Side-chain swaps in an antibody Fv against a bacterial DNA-binding transcriptional regulator

Target regulator: MKNRSTPSKLDEQRAEEALYRSVLALRDEAEARSYFHDLCTPAELQALVDRWRVVGLLRQGLSYRQINEQTGISVTTIGRVARFLADGHGGYLAVAARLDGENK

Starting Fv: VH: QVQLVQSGAEVKKPGSSVKVSCKASGYTFTDYWMSWVRQAPGQGLEWMGRIHAGNDVTNYAQKFQGRVTITADKSTSTAYMELSSLRSEDTAVYYCARLEFIVPNPDSKNYWGQGTTVTVSS VL: QSVLTQPPSASGTPGQRVTISCSGSSSSGSLLAINWYQQLPGTAPKLLIYDDSKRLRGVPDRFSGSKSGTSASLAISGLQSEDEADYYCAAFDLKFAVLVFGGGIKLTVL

Co-folded model of the target and the binder:
């Protein structure tokens, strides 16, 4: 949350909400691939991919050390993902559970 | 400054339901998880489940899955826990609590409500 | 889901060092970060130790936590009468997205 000037706080909130709606407009994996490549730098996209990969591996029961060894992803990143799985906003948990149900 | 104030004690018959409320103040309700924990007389703590008040995502302990429903009302900053099909073993003090489980620093705090006694007797 | 097991009670005399144990039996085989709570009679639990061994600000350094494999311990040195309480270990089970409390241990100071 940035407070850059009065009255920009409401405008920033609306801009953030517009981003969420753009993600919900994606129809399939091909569109999602195109959208994230346009939206992100290569480094930004790699960071997102790393975090999502860690979500899956943690939910499988792998230790931080095992994940670091398999992936090369830093322990700091792994610990942060674990913290958000446990105490974050529930976004990882909700999406992961939904994807598990699709595979059944 | 953070306060969690729960509804009053309840006496219930087996087979009925109970709904306990937890009004939060002193923080941004929609930014945090709210947990429900119970403690039967002379027994240990049992975590029942939680809700993220901002998006209504819930997690439930397996023991209570199917019997517990946790909800949140953003307009009143109030969380609710409803337990159905009550049995005598459900006699306990029920707490709401704002907990962190993977704590990031030494200044983190947990806040607990005062507890609500629910007695289930025939 | 994971289970955390604690002995039901322990005792000590003032000035002694006591160790309270907690062991996991998770099907995944590893304990997550262990938190320790103290519950004084008639009160809500209070967090003492987080991330296996780190003390919350204001917790006396005579309280120390450790973990080895699937077992965790809370040690209290220089035991005092006000340490008489119930002690719980707890961890978040990332696989099932649930918090697990140990059964608790009643510490009596004789």
């Amino acid at each position: 949350m940035k407070n850059r000037s009065t009255p920009s706080k409401l405008d920033e909130q609306r801009a953030e909400e517009a981003l969420y709606r753009s993600v919900l407009a994606l129809r399939d994996e091909a569109e999602a691939r195109s959208y994230f490549h346009d939206l992100c730098t290569p480094a930004e996209l790699q960071a997102l991919v790393d975090r999502w990969r860690v979500v899956g591996l943690l939910r499988q029961g792998l230790s931080y050390r095992q994940i670091n060894e398999q992936t090369g992803i830093s322990v700091t990143t792994i610990g942060r993902v674990a913290r958000f799985l446990a105490d974050g906003h529930g976004g990882y948990l909700a999406v992961a559970a939904r994807l598990d149900g699709e595979n059944k | 400054q953070v306060q969690l104030v729960q509804s009053g004690a309840e006496v219930k018959k087996p087979g009925s339901s109970v709904k306990v409320s937890c009004k939060a103040s002193g923080y941004t309700f929609t930014d945090y998880w709210m947990s429900w924990v119970r403690q039967a007389p002379g027994q240990g703590l049992e975590w029942m489940g939680r809700i993220h008040a901002g998006n209504d995502v819930t997690n439930y302990a397996q023991k209570f899955q199917g019997r517990v429903t946790i909800t949140a009302d953003k307009s009143t900053s109030t969380a609710y826990m409803e337990l159905s099909s009550l049995r005598s073993e459900d006699t306990a003090v029920y707490y709401c609590a704002r907990l962190e489980f993977i704590v990031p620093n030494p200044d983190s705090k947990n806040y607990w409500g005062q507890g609500t006694t629910v007695t289930v007797s025939s | 889901q994971s289970v955390l097991t604690q002995p039901p009670s322990a005792s000590g005399t003032p000035g002694q060092r006591v160790t309270i144990s907690c062991s996991g039996s998770s099907s995944s085989g590893s304990l997550l970060a262990i938190n320790w709570y103290q519950q004084l009679p008639g009160t809500a639990p209070k967090l003492l130790i987080y991330d296996d061994s780190k003390r919350l600000r204001g917790v006396p350094d005579r309280f120390s936590g450790s973990k080895s494999g699937t077992s965790a311990s809370l040690a209290i040195s220089g035991l005092q009468s006000e340490d008489e309480a119930d002690y719980y270990c707890a961890a978040f089970d990332l696989k099932f997205a649930v918090l697990v409390f140990g059964g608790g241990i009643k510490l009596t100071v004789l």

The site covers two stretches of helix and loop on the target, L58 to Y64 and A82 to A94. Binder residues carry H: or L: for the heavy or light chain, target residues have no prefix, and numbering runs sequentially along each chain. All structures and outcomes here are computed, not measured. Each mutant is built on the running best, initially the starting Fv.

Only swaps that improve predicted binding are kept. Does H:F101D/L:A97Y qualify?

Result: It doesn't; predicted binding goes down. In CDR-H3, H:F101 hydrogen-bonds through its backbone to D87, while L:A97 in CDR-L3 rests against L93. The mutant cannot be placed reliably, so its contacts are unknown. Aspartate may be repelled by D87, or tyrosine may be too bulky beside L93.

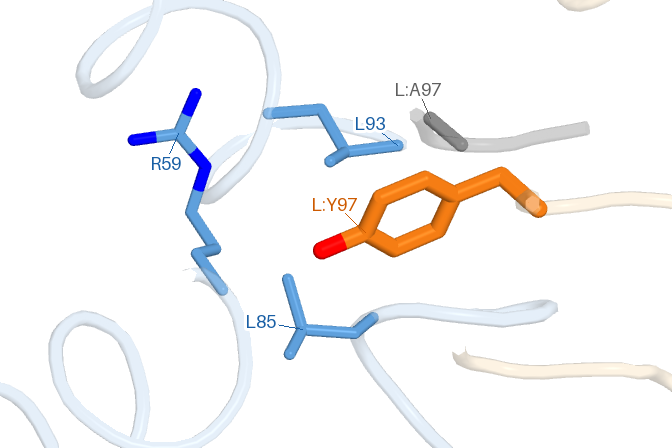
L:A97Y near R59, L85 and L93, with the old side chain gray, the new one orange and target residues blue. These views use one predicted model apiece and draw its polar contacts as dashes; the text follows the consensus of the predictions, so the two can differ.

Does H:L99K/L:S30I disrupt association with the target?

Result: No, modelled association is essentially unaffected. H:99 only grazes D87 as leucine or lysine. In CDR-L1, L:I30 trades serine's faint touch on G61 for packing against L62 and S63. Other contacts shift too: H:I102 loses A82 and A86, and H:F101 exchanges its hydrogen bond for contact with D87 and G88. Gains and losses may cancel.

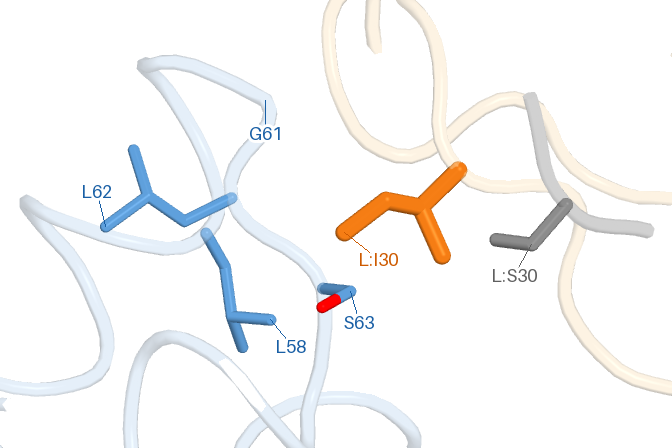
L:S30I near G61, L62 and S63, with the old binder laid onto the new pose.

Does L:S28H strengthen binding?

Result: No, predicted binding stays about the same. Neither serine nor histidine at this CDR-L1 position keeps a lasting contact with the target.

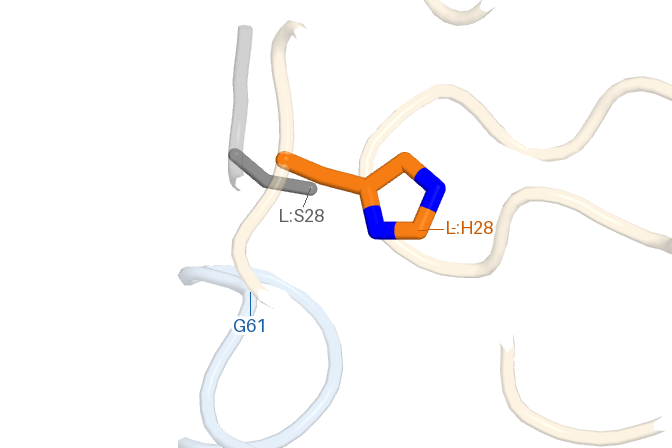
L:S28H with target G61.

What's the verdict on H:R50W/H:H52S?

Result: Unfavourable, with much weaker predicted binding. In CDR-H2, H:R50 donates a hydrogen bond to the A86 backbone and H:H52 lies against H89. The mutant has no dependable pose. Rigid tryptophan may fit poorly where arginine reaches in, and serine may be too short to meet H89, but their effects cannot be separated.

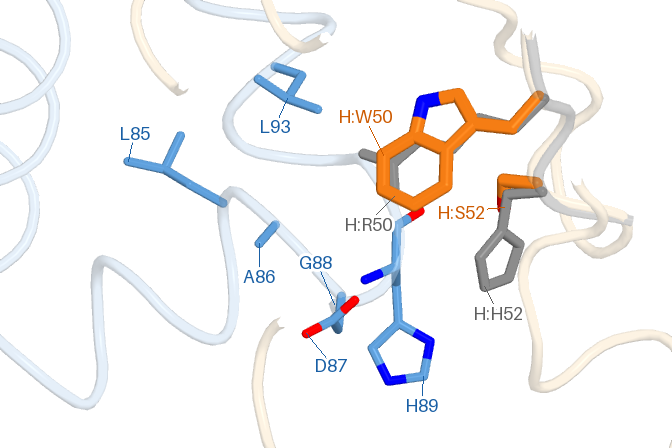
H:R50W/H:H52S laid onto the earlier design's pose, near A86, D87 and H89.

Is binding preserved in the H:I102E/H:P104Y mutant?

Result: Yes, predicted binding is essentially preserved. In CDR-H3, H:E102 gives up isoleucine's contacts with A82 and A86 but keeps R83 and the backbone hydrogen bond to D87. H:Y104 loses proline's contact with R83, while L:L94 picks up A82. Glutamate's negative charge beside R83 may help offset the lost packing.

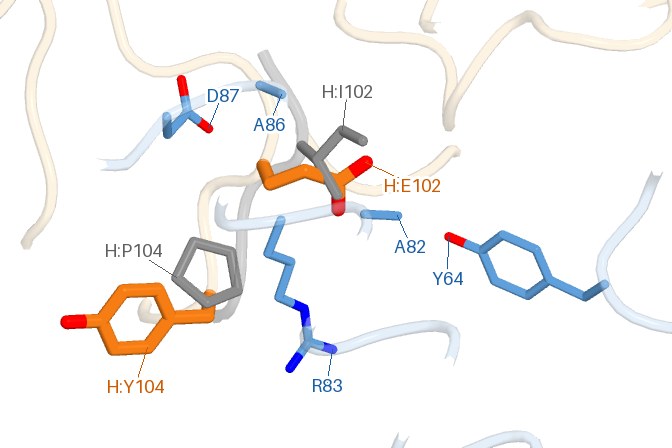
H:I102E/H:P104Y near A82, R83, A86 and D87.

Relative to the running best, is H:H52Y a tighter or a looser binder?

Result: Tighter, by prediction, and it becomes the running best. Both rings sit against H89, and no new partner appears. Tyrosine's larger ring plausibly covers the target histidine better. Because the swap comes alone, the gain belongs to this position.

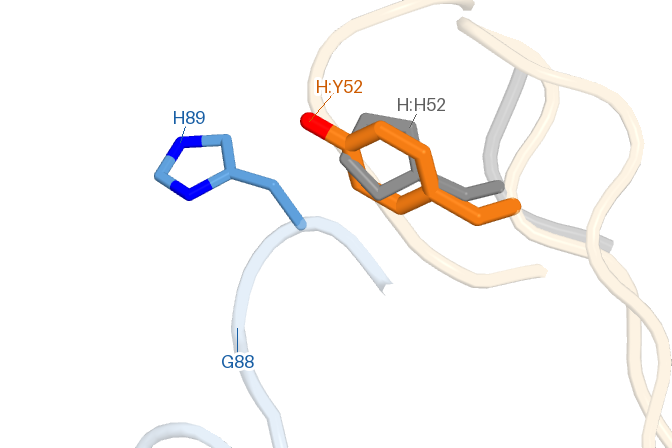
H:H52Y beside G88 and H89.

Does L:L31V qualify as an improvement?

Result: It doesn't; computed binding is flat. This CDR-L1 residue makes no consistent contact as leucine or valine, so shortening it probably costs the interface nothing.

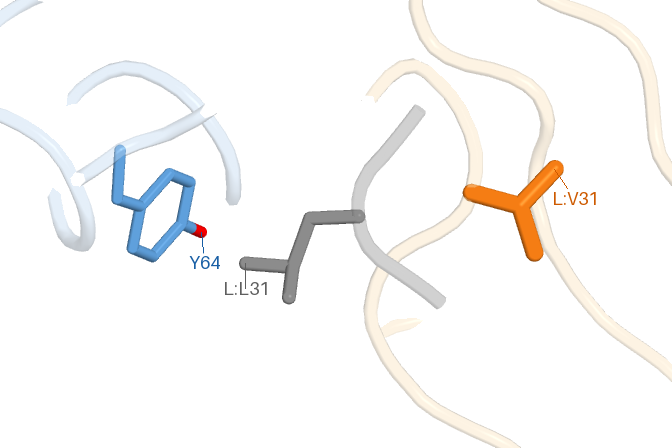
L:L31V with target Y64.

Does H:R50L/H:Y52L disrupt association?

Result: Yes, modelled association is weakened. H:L50 cannot make arginine's hydrogen bond to A86 and falls out of contact. H:L52 still meets H89, though without an aromatic face. H:F101 gains packing against A86 and D87, which apparently fails to compensate.

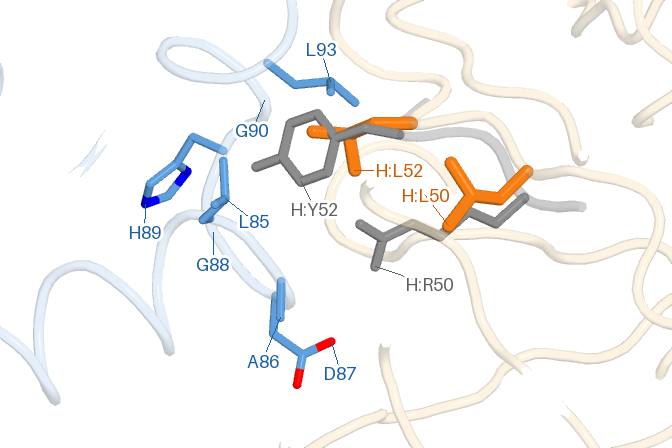
H:R50L/H:Y52L near A86, D87 and H89.

Does H:R50I/H:P104Q strengthen binding?

Result: No, predicted binding stays about the same. The bond from H:50 to A86 disappears again, but H:Q104 lies against R83 and hydrogen-bonds to it, where proline only brushes it. H:N55 moves its hydrogen bond from the backbone of H89 to that of G90, H:Y52 gains G90, and H:V57 gains L93. The arginine thus seems dispensable when other contacts fill in.

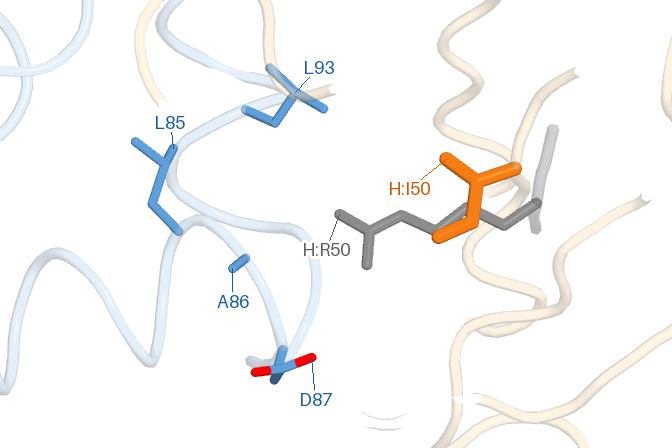
H:R50I near L85, A86, D87 and L93.

What's the verdict on H:I102M/H:P104S?

Result: Favourable: predicted binding improves, and both swaps join H:H52Y in the running best. H:M102 keeps isoleucine's contacts with A82, R83 and A86 and its backbone bond to D87. H:S104, like proline, only skims R83. These unchanged contacts do not explain the gain. Flexible methionine may settle better against the helix, or removing proline may relax the loop.

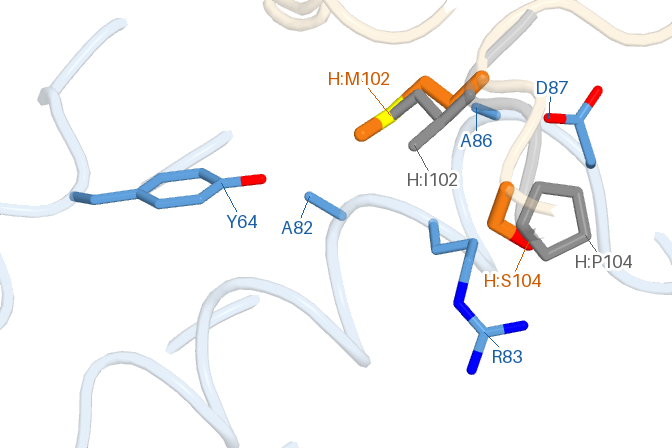
H:I102M/H:P104S near A82, R83, A86 and D87.

Is binding preserved in the H:F101Q/L:K95D mutant?

Result: No, it is predicted to fall sharply. H:Q101 retains the backbone bond to D87 and the contact with A86, and adds packing against D87. In CDR-L3, L:K95 lies along Q60 and G61, whereas aspartate only grazes R59. Also lost are the contacts of L:L32 with Y64 and L:L94 with A82, and a hydrogen bond from H:R50 to the L85 backbone. The short, acidic side chain may unsettle the light chain's fit, though losing the phenylalanine ring could also matter.

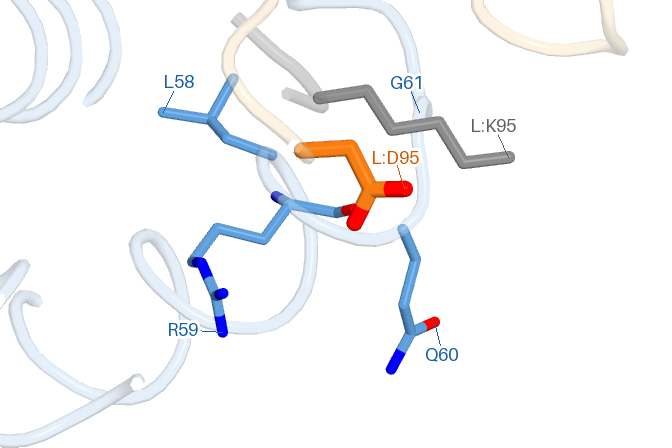
L:K95D near R59, Q60 and G61.

Is H:Y52F/L:L94I a tighter or a looser binder than the running best?

Result: Neither; expected affinity is about equal. H:F52 still covers H89, suggesting that the ring matters more than tyrosine's hydroxyl. L:I94 meets L58, A82 and L85 just as leucine does. L:K95 loses Q60 and G61 without an evident net cost.

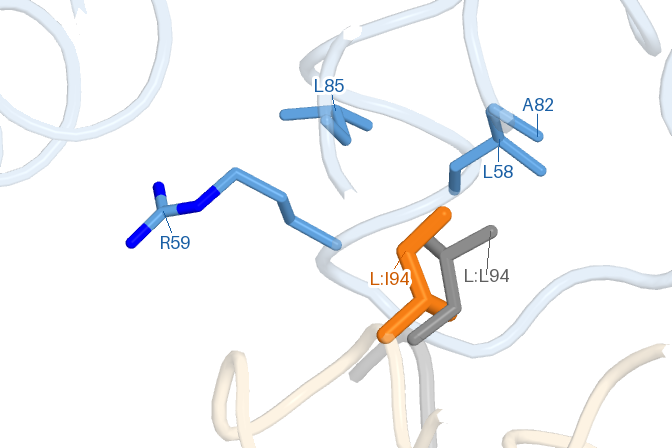
L:L94I near L58, A82 and L85.

Does L:L94A/L:K95R qualify as an improvement?

Result: It qualifies; predicted binding goes up, and both swaps enter the running best. L:A94 keeps L58 but loses A82 and L85. L:R95 keeps G61 but loses Q60, and L:S30 now settles against G61. The thinner contacts at the swapped positions do not account for the gain. A smaller L:94 may let the light chain seat better, or arginine may suit the loop around G61.

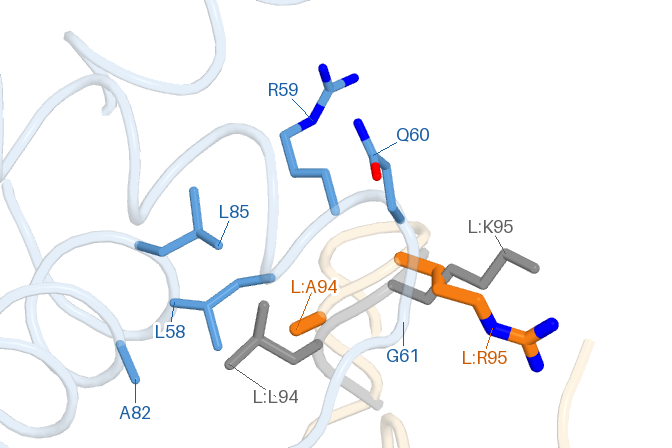
L:L94A/L:K95R near L58, Q60, G61, A82 and L85.

Does H:D107N/H:S108A disrupt association?

Result: No, computed association is essentially unaffected. Neither CDR-H3 position engages the target persistently before or after, which probably explains why removing a charge and a hydroxyl matters so little.

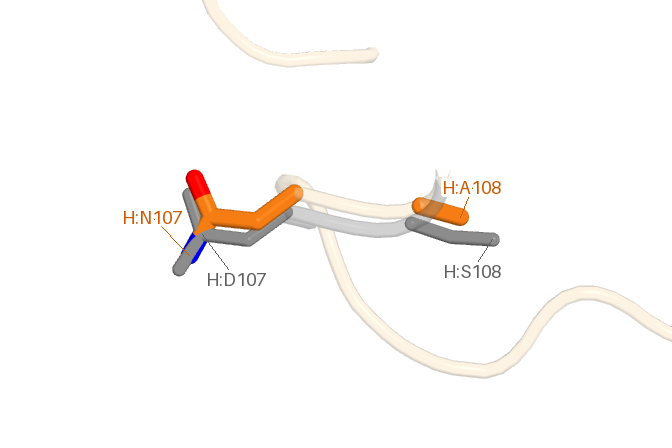
H:D107N/H:S108A, with no target residue near enough to draw.

Does H:W33Y/H:N59F strengthen binding?

Result: No, predicted binding gets weaker. In CDR-H1, H:W33 spans D87, G90 and L93 and hydrogen-bonds to the G88 backbone, while tyrosine keeps only D87. In CDR-H2, H:F59 presses against L93, which asparagine hardly reaches, and elsewhere L:S30 loses G61. Losing the broad indole ring and its hydrogen bond is the likelier cause, though neither swap is tested alone.

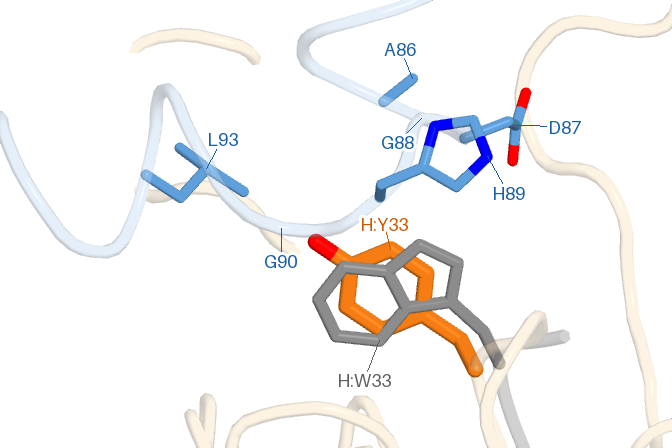
H:W33Y near D87, G88, G90 and L93.

The overall best carries H:H52Y/H:I102M/H:P104S/L:L94A/L:K95R. It is predicted to bind far better than the starting Fv, and its interface is modelled with confidence.

Final Fv: VH: QVQLVQSGAEVKKPGSSVKVSCKASGYTFTDYWMSWVRQAPGQGLEWMGRIYAGNDVTNYAQKFQGRVTITADKSTSTAYMELSSLRSEDTAVYYCARLEFMVSNPDSKNYWGQGTTVTVSS VL: QSVLTQPPSASGTPGQRVTISCSGSSSSGSLLAINWYQQLPGTAPKLLIYDDSKRLRGVPDRFSGSKSGTSASLAISGLQSEDEADYYCAAFDARFAVLVFGGGIKLTVL

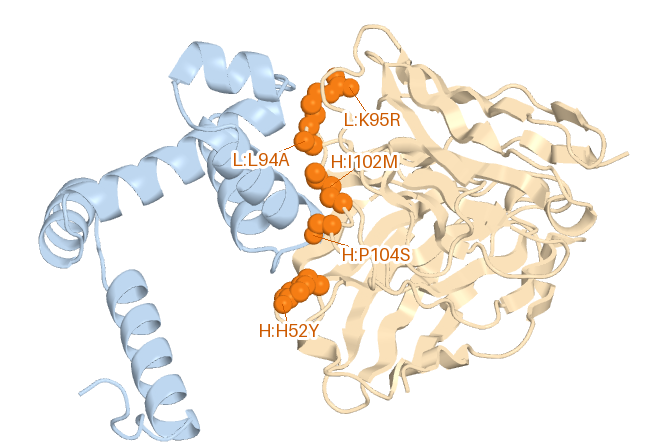
The whole final complex, with the target pale blue, the binder pale orange and side chains that differ from the start as orange spheres.

The predictions favour a heavy chain that grips A82 to L93 through packing and hydrogen bonds involving backbone atoms. That means tryptophan at H:33, tyrosine or probably phenylalanine at H:52 against H89, and methionine at H:102 paired with serine at H:104. The backbones of H:101 and H:102 hold D87, while H:R50 and H:N55 bond to the target's backbone, although the arginine can be replaced in some settings. On the light chain, they favour alanine at L:94 beside L58 together with arginine at L:95 beside G61, with L:F92 covering L85 and A86 and a small L:A97 against L93.

The combinations to avoid, by prediction, are those that remove the ring at H:52 along with H:R50, shrink H:W33 while enlarging H:59, or make H:101 polar alongside a bulky L:97 or an acidic L:95. Each warning rests on paired swaps, so it applies most firmly to the pair. Swaps at positions that stay clear of the target leave predicted binding about where it is.